An antibody Fv against a GIY-YIG domain-containing protein from Halomonadaceae

A surface that mixes hydrophobic, charged and neutral polar groups poses a problem of balance: a binder must cover the nonpolar parts while compensating any polar group that it takes out of water. The site considered here, on a GIY-YIG domain-containing protein from Halomonadaceae, is such a surface. Tryptophans, leucines and prolines lie among arginines, glutamines and a glutamate, spread over helices, strands and loops.

Target sequence, possibly a single domain of the protein: MALTTTTWYLYLLECRRGTYVGITNDLTKRYQAHRTGKGARYTRAHPPTALLGAQPFPDRATASQAEYRLKQRTPDQKRHWARQWPVEGWHPESE

Starting design: VH: QVQLVQSGAEVKKPGASVKVSCKASGYSLYSGILHWVRQAPGQGLEWMGYILPILELTKYNEKFKGKATMTSDTSASTAYMELSSLRSDDTAVYYCARQLTPSKGAGYWGQGTTVTVSS VL: DIVMTQSPSTLSASVGDRVTITCKASQSVSKKVAWYQQKPGKAPKLLISDASTLQSGVPSRFSGSGSGTEFTLTISSLQPDDFATYFCQQSLFGLLTFGQGTKLEIK

Here is the predicted structure of the unmutated complex.
């Protein structure tokens, strides 16, 4: 097995109010942090209810560039993006 | 029905540039990823890069950075790829191809644009 | 950089034969592998997505399998229309990396 670079994800959360854009190298761990109020100020105030989508990237720098651009999209465009990047087979409690 | 129609064949001299177009119909350019792939005569398929128009994001294969420039005009439903400083080894068929999600292959391909670079 | 290595490069076979083409990835790509058929002068045609999902309109004699780093395309009973070049392709991270191709020739 070849050693690989860590996959980074650009993701969109459905929250009790609005959506949250972020990046992570571990979707499950980051989602649970958001759910338990240890993720971000916004998601502590508006806890996540679902992971709407995630796009994988080969490194953090590339994911950050995409995060910047996604944050500038309208709410409808963010959701449209998320539907193109479903997290098939992912479950928030896997691992 | 999804269709990608590319611009016609080009014959260029070394040092010139060429701009290939790829017009989409039957879907929004905001839907999915649009790739450019080249194939030199008798050779395999070589990925050049993609545009993800909804994020205004372009990713190049490192081999083609500085050689290729990929853009899109969503109002015209058209993507473009420009090749600069053409050399004879840039002679190839250039394809655009649409991929909906990363778990799917590229299901729709343009017919290809032959670019011939010769003195 | 993920490298996809196909084998064999050229395969000679007869109508009715069972044919297997193998593709190895330099690192795990999960099931994000597709297979294409290409005939001279034509664009590639998608046969299989997600390692094993057959595209609509593709004959059932085509099948794919694998996960991680090793993938196969199998044609269970070769037909005259199947003589072409076949490519595997991975799409992890939305990047497309193609194998070098396998030319399937009539014997």
């Amino acid at each position: 097995m070849a050693l690989t670079t860590t996959t980074w994800y650009l993701y969109l959360l459905e929250c009790r109010r609005g959506t949250y854009v972020g990046i992570t190298n571990d979707l499950t761990k980051r989602y649970q942090a958001h759910r338990t109020g240890k993720g971000a100020r916004y998601t502590r105030a508006h806890p996540p209810t679902a992971l709407l989508g995630a796009q994988p990237f080969p490194d953090r720098a590339t994911a950050s560039q995409a995060e910047y651009r996604l944050k500038q999209r309208t709410p409808d465009q963010k959701r449209h993006w998320a539907r193109q990047w479903p997290v098939e087979g992912w479950h928030p409690e896997s691992e | 029905q999804v269709q990608l129609v590319q611009s016609g064949a080009e014959v260029k001299k070394p040092g010139a540039s060429v701009k290939v177009s790829c017009k989409a119909s039957g879907y929004s350019l905001y839907s999915g990823i649009l790739h450019w792939v080249r194939q030199a005569p008798g050779q395999g398929l070589e990925w050049m890069g993609y545009i993800l128009p909804i994020l205004e994001l372009t990713k190049y294969n490192e081999k083609f950075k500085g050689k290729a420039t990929m853009t899109s005009d969503t109002s015209a439903s058209t993507a473009y790829m420009e090749l600069s400083s053409l050399r004879s080894d840039d002679t190839a068929v250039y394809y655009c191809a649409r991929q909906l999600t990363p778990s799917k292959g590229a299901g729709y391909w343009g017919q290809g644009t032959t670019v011939t670079v010769s003195s | 950089d993920i490298v996809m290595t196909q084998s064999p490069s050229t395969l000679s076979a007869s109508v009715g034969d069972r044919v297997t083409i193998t593709c190895k990835a330099s690192q795990s790509v999960s099931k994000k592998v597709a297979w294409y058929q290409q005939k001279p002068g034509k664009a590639p045609k998608l046969l299989i997505s997600d390692a094993s999902t057959l595209q609509s309109g593709v004959p059932s004699r085509f099948s794919g399998s694998g996960s991680g780093t090793e993938f196969t395309l199998t044609i269970s009973s070769l037909q005259p229309d199947d003589f072409a070049t076949y490519f595997c392709q991975q799409s992890l991270f939305g990047l497309l990396t193609f194998g070098q191709g396998t030319k399937l020739e009539i014997k």

Every structure and binding outcome described here is computed rather than measured. Binder residues carry the prefix VH or VL, and residues without a prefix belong to the target. Numbering is sequential along each chain and follows no antibody scheme. Each trial mutates the working design, the best one up to that point, and is compared with it.

Trial 1. For VH Y30N, VH L52F and VH E56I together, the model expects binding to fall sharply. In the starting design, VH Y30 in CDR-H1 makes a backbone hydrogen bond to Q84. In CDR-H2, VH L52 grazes Q55 and W85, while VH E56 has a backbone hydrogen bond to R69 and a salt bridge with R73. The variant cannot be placed reliably on the target. Isoleucine cannot form that salt bridge, but any of the mutations may contribute to the loss.

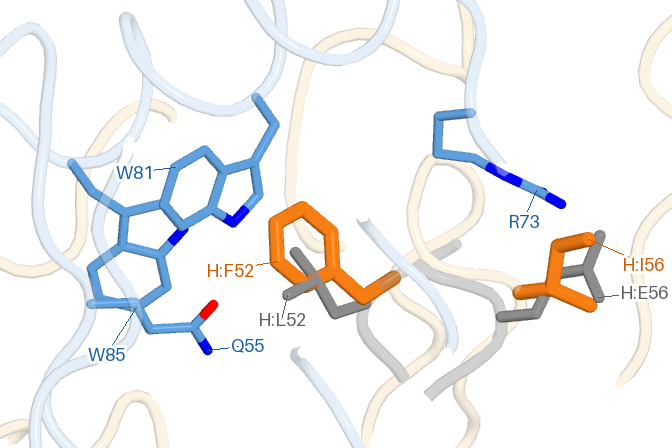
VH L52F and VH E56I near Q55, R73, W81 and W85, with old side chains in gray, new ones in orange and target residues in blue. These views use one predicted model apiece and draw its polar contacts as dashes; the discussion ignores those that don't recur across predictions.

Trial 2. Variant VH T101N is annotated as affinity-preserving in the prediction. The CDR-H3 threonine only brushes Q84 and P86, whereas asparagine rests against Q84. The closer contact brings no evident advantage, and the starting design stays.

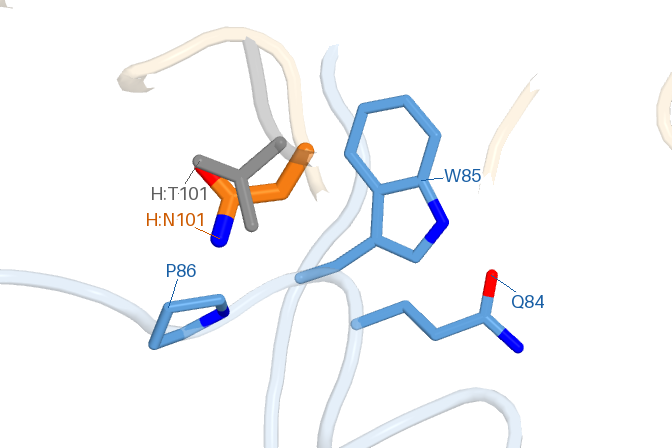
VH T101N beside Q84, W85 and P86.

Trial 3. The VH L55F variant receives the computed verdict of a severely impaired binder. This CDR-H2 leucine lies against L70 and W81, and with phenylalanine no dependable complex emerges. Both side chains are nonpolar, so the likely difficulty is shape: a broad, rigid ring may not fit where a branched aliphatic group does.

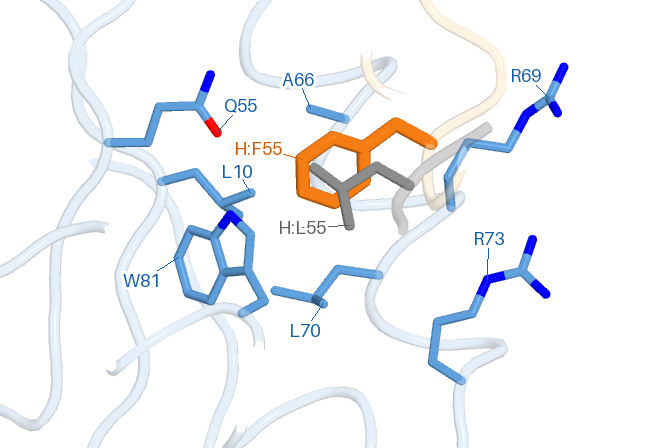
VH L55F among L10, R69, L70, R73 and W81.

Trial 4. With VH I33E, VH L57Y and VH P102W, the model expects a steep fall in binding. Beforehand, VH I33 in CDR-H1 and VH P102 in CDR-H3 both lean on W85, and VH L57 in CDR-H2 skims F57, Q65, A66 and R69. The variant's position is too uncertain to yield contacts. A carboxylate against tryptophan and the bulk of the new rings are both plausible costs.

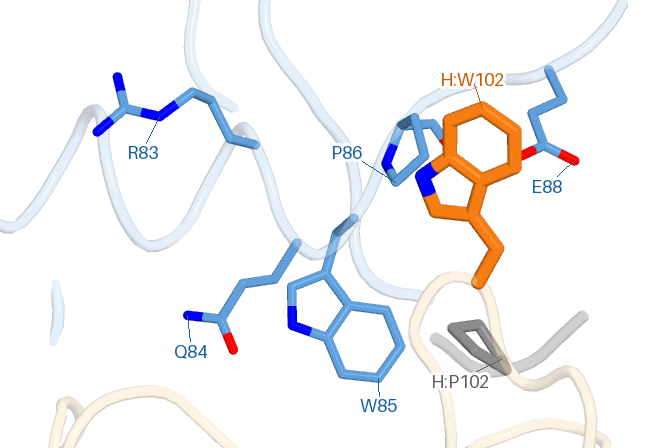
VH P102W, with the variant laid onto the working design's pose, near Q84, W85, P86 and E88.

Trial 5. The variant with VH I33V and VH L55E is predicted to be strongly affinity-lowering. The original side chains cover W85 and the L70/W81 patch, respectively, and the variant finds no trustworthy placement. Putting a charge on that nonpolar patch seems more disruptive than shortening an isoleucine, although the effects are not separated.

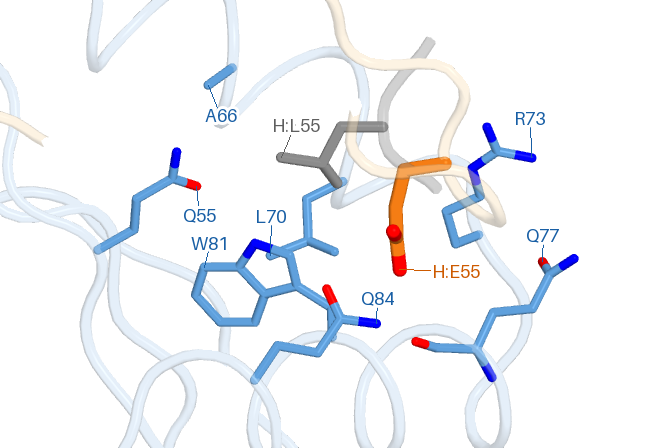
VH L55E with L70, R73, Q77 and W81.

Trial 6. For the VH L57T and VL F93V variant, the predicted verdict is an impaired binder. VL F93, in CDR-L3, spreads its ring over T7, P56, F57 and P58, whereas valine keeps no stable contact. Threonine at VH 57 retains only a glancing touch on R69. VH I54 also leaves H80 and gains a backbone hydrogen bond to R73. The lost aromatic packing is the likelier cause, and the starting design remains the working design.

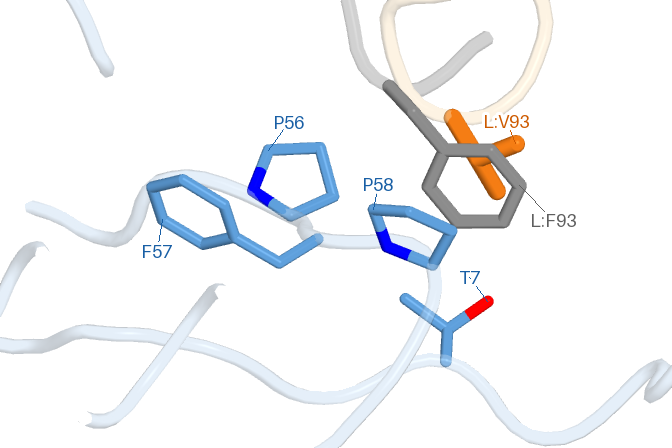
VL F93V beside T7, P56, F57 and P58.

Trial 7. For VH L52Q, the model expects binding to rise. Where leucine merely grazes Q55 and W85, glutamine forms a hydrogen bond to Q55. An amide can both donate and accept such bonds, which probably makes it a better neighbour for the target's own amide. The interface also shifts: VH S28 and VH S31 engage H80 and VH Y30 meets Q77, while VH I54 loses H80, VH L55 loses W81 and VL F93 loses P56. The mutation is carried forward.

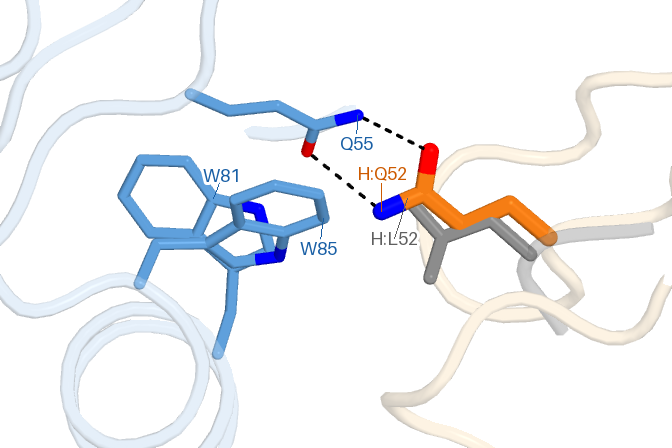
VH L52Q with Q55, W81 and W85.

Trial 8. The variant with VH T101L and VH P102Y is computed to be affinity-enhancing. Leucine at VH 101 keeps threonine's contact with P86 and extends to Q84. VH P102 has no persistent contact in the working design, but tyrosine lies against W85 and P86 and bonds to Q84 backbone to backbone. Replacing proline frees a backbone NH and here adds an aromatic face, and either may help. Elsewhere VH K104 gains a salt bridge with E88, VH L55 regains W81 and VL F93 trades T5 for P56, while VH S28 and VH S31 release H80. Both mutations enter the working design.

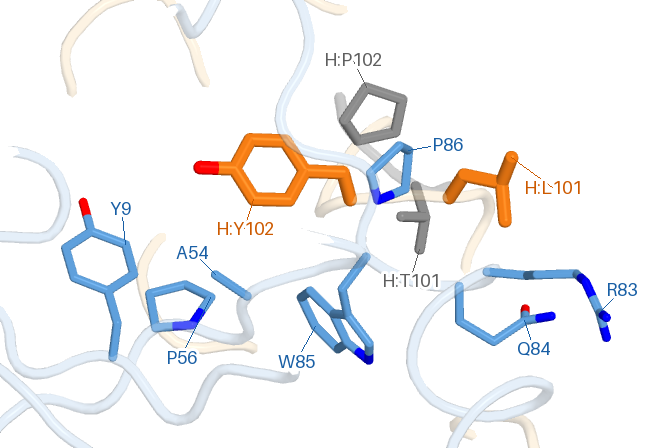
VH T101L and VH P102Y near P56, R83, Q84, W85 and P86.

Trial 9. The variant with VH Y30F, VH L101Q and VL G94S receives the computed verdict of an improved binder. Phenylalanine at VH 30 keeps Q77 and also rests on R73. Glutamine at VH 101 preserves the packing against Q84 and P86 and adds a hydrogen bond to the R83 backbone, which a leucine side chain cannot offer. Serine at VL 94 just reaches W85, where glycine has no steady partner. VH L55 slips off W81 and VH Y102 off P86. All three mutations are kept, and none can be credited alone.

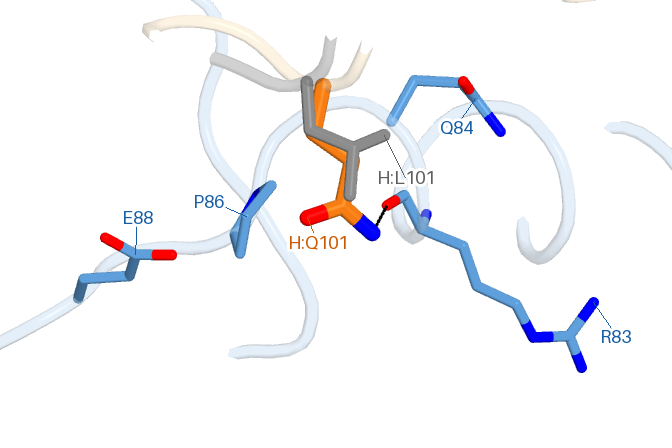
VH L101Q beside R83, Q84, P86 and E88.

Trial 10. For VH F30Y with VH Q101S, the model expects binding to hold. Tyrosine stays on Q77 and exchanges packing against R73 for a hydrogen bond to it. Serine keeps Q84 but gives up P86 and the R83 backbone. Either the changes offset each other or these contacts matter little. The working design is unchanged.

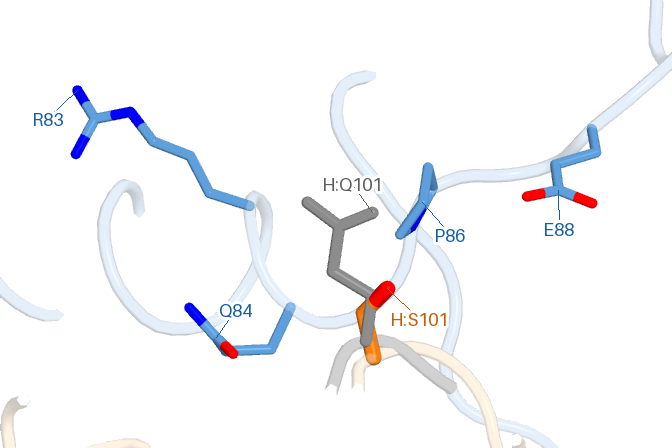
VH Q101S beside R83, Q84, P86 and E88.

Trial 11. The variant with VH Q52L and VH E56W is annotated as affinity-lowering in the prediction. Leucine forfeits the hydrogen bond to Q55. Tryptophan lies against R73 and makes a backbone hydrogen bond to R69, but glutamate's salt bridges to these arginines disappear. VH F30 leaves R73 and Q77 and, with VH G32, gains backbone bonding to Q84, while VH I54 moves from R73 to H80. The new contacts apparently fail to repay the lost ones, and neither mutation is kept.

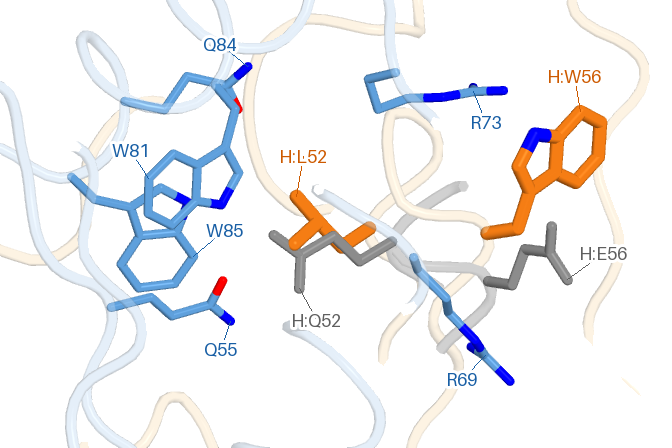
VH Q52L and VH E56W with Q55, R69, R73 and W85.

Trial 12. For the VH Q52H and VH R98L variant, the predicted verdict is a greatly impaired binder. Histidine bonds to Q84 in place of glutamine's partner Q55. In CDR-H3, VH R98 hydrogen-bonds to Q84, whereas leucine makes no lasting contact. VH F30 also loses R73 and Q77, and VH L55 shifts from L10 toward R69. The original polar pairings may hold the loops in register, though their separate shares are unknown.

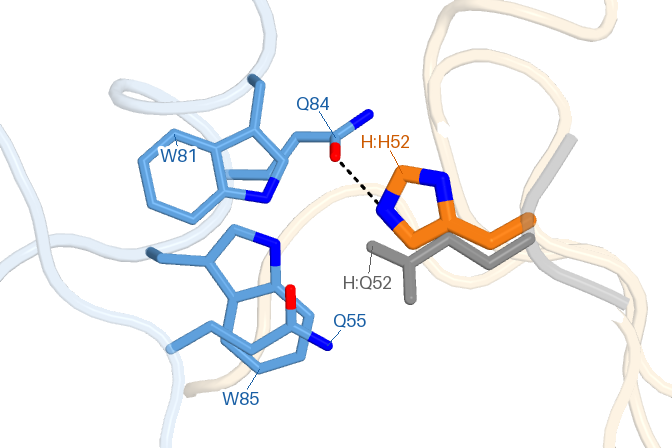
VH Q52H among Q55, W81, Q84 and W85.

Trial 13. For the reversions VH Y102P and VL S94G, the model expects binding to fall. Proline still meets W85 but lacks tyrosine's present contact with P56 and its backbone bond to Q84. Glycine drops serine's faint touch on W85, and VH L57 comes away from F57. Together with trial 8, this suggests that VH Y102 is useful, although it is never changed alone.

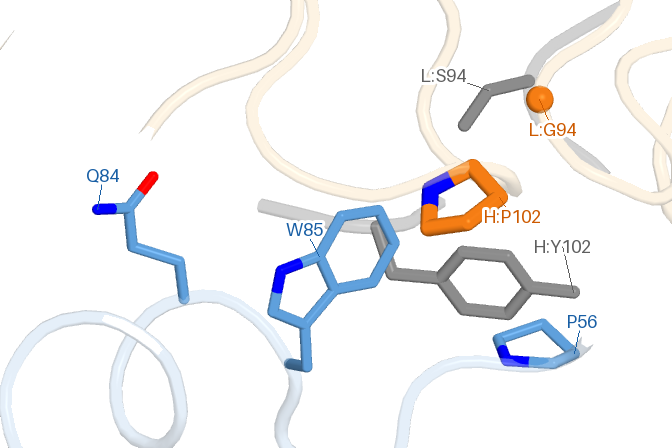
VH Y102P and VL S94G near P56, Q84 and W85.

Trial 14. The variant with VH I33Y, VH E56Q and VH Q101E is modelled as strongly affinity-lowering. Tyrosine at VH 33 keeps W85 and adds a hydrogen bond to Q55. However, neutral glutamine at VH 56 replaces the arginine salt bridges with only a backbone hydrogen bond to R69, and glutamate at VH 101 disengages from R83, Q84 and P86. VH F30 and VH I54 also lose R73. Charge is plausibly removed where it is complementary and added where nearby E88 may repel it.

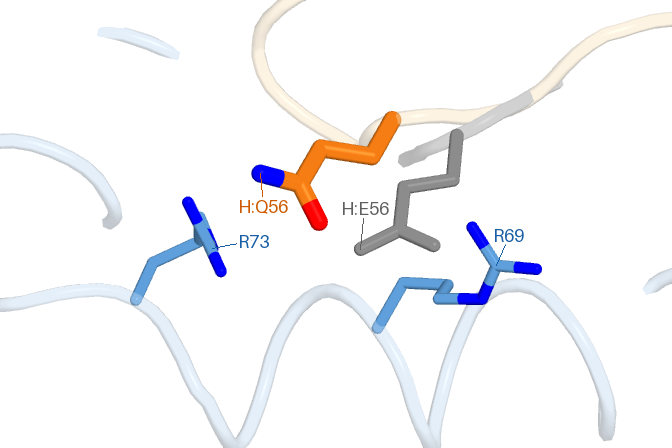
VH E56Q with R69 and R73.

Trial 15. The VH I33Y and VH L55R variant receives the computed verdict of a severely impaired binder. In the working design, VH I33 covers W85 and VH L55 sits against L10 and L70. No reliable arrangement is found for the variant. Since tyrosine at VH 33 still allows a defined complex in trial 14, suspicion falls on arginine, a long cation introduced at a nonpolar patch near R69 and R73.

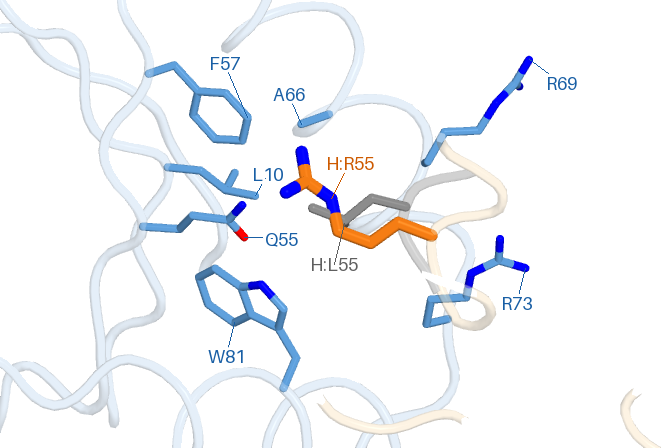
VH L55R, with the variant laid onto the working design's pose, near L10, R69, R73 and W81.

Trial 16. For VH E56D, the model expects binding to hold. The shorter aspartate keeps the packing and salt bridge with R69 but no longer pairs with R73. An acid engaged with R69 thus appears sufficient in this setting. The working design keeps glutamate.

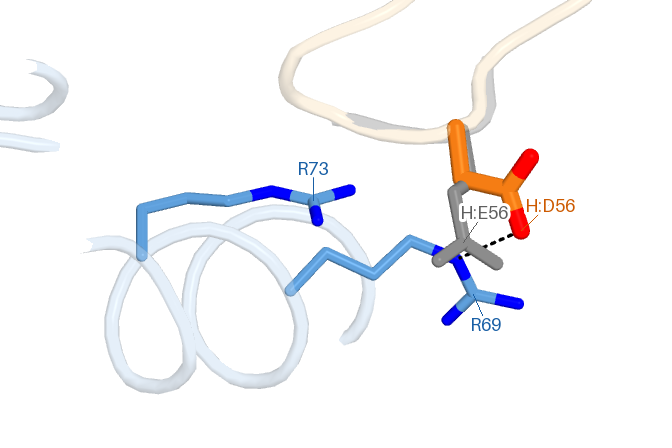
VH E56D with R69 and R73.

The best design overall is the one from trial 9. It differs from the start by VH Y30F, VH L52Q, VH T101Q, VH P102Y and VL G94S, and it is predicted to bind far better, with a confidently modelled interface.

Final design: VH: QVQLVQSGAEVKKPGASVKVSCKASGYSLFSGILHWVRQAPGQGLEWMGYIQPILELTKYNEKFKGKATMTSDTSASTAYMELSSLRSDDTAVYYCARQLQYSKGAGYWGQGTTVTVSS VL: DIVMTQSPSTLSASVGDRVTITCKASQSVSKKVAWYQQKPGKAPKLLISDASTLQSGVPSRFSGSGSGTEFTLTISSLQPDDFATYFCQQSLFSLLTFGQGTKLEIK

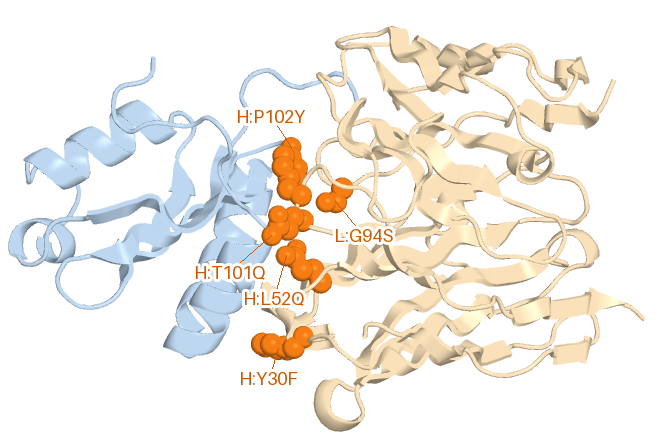
The whole final complex, with the target in pale blue, the binder in pale orange and side chains that differ from the start as orange spheres.

The predictions favor a CDR-H2 that matches each part of the site in kind: glutamine at VH 52 for Q55, leucine at VH 55 for L10 and L70, and an acid, either glutamate or aspartate, at VH 56 for R69. These preferences have the support of single mutations. Evidence from combined mutations favors isoleucine at VH 33 and tyrosine at VH 102 around W85, arginine at VH 98 for Q84, and an aromatic ring at VL 93 over T7, P56, F57 and P58. VH I54, against R73, Q77 and W81, and VH K104, paired with E88, also form part of the modelled interface but are untested. There appears to be more freedom at VH 30, which takes phenylalanine or tyrosine, and at VH 101, which accepts several neutral side chains.

The clearest thing to avoid is phenylalanine at VH 55. With less certainty about the individual causes, the predictions also disfavor a charge at VH 55, an acid at VH 33 or VH 101, loss of the acid at VH 56, and removal of the aromatic rings at VH 102 and VL 93.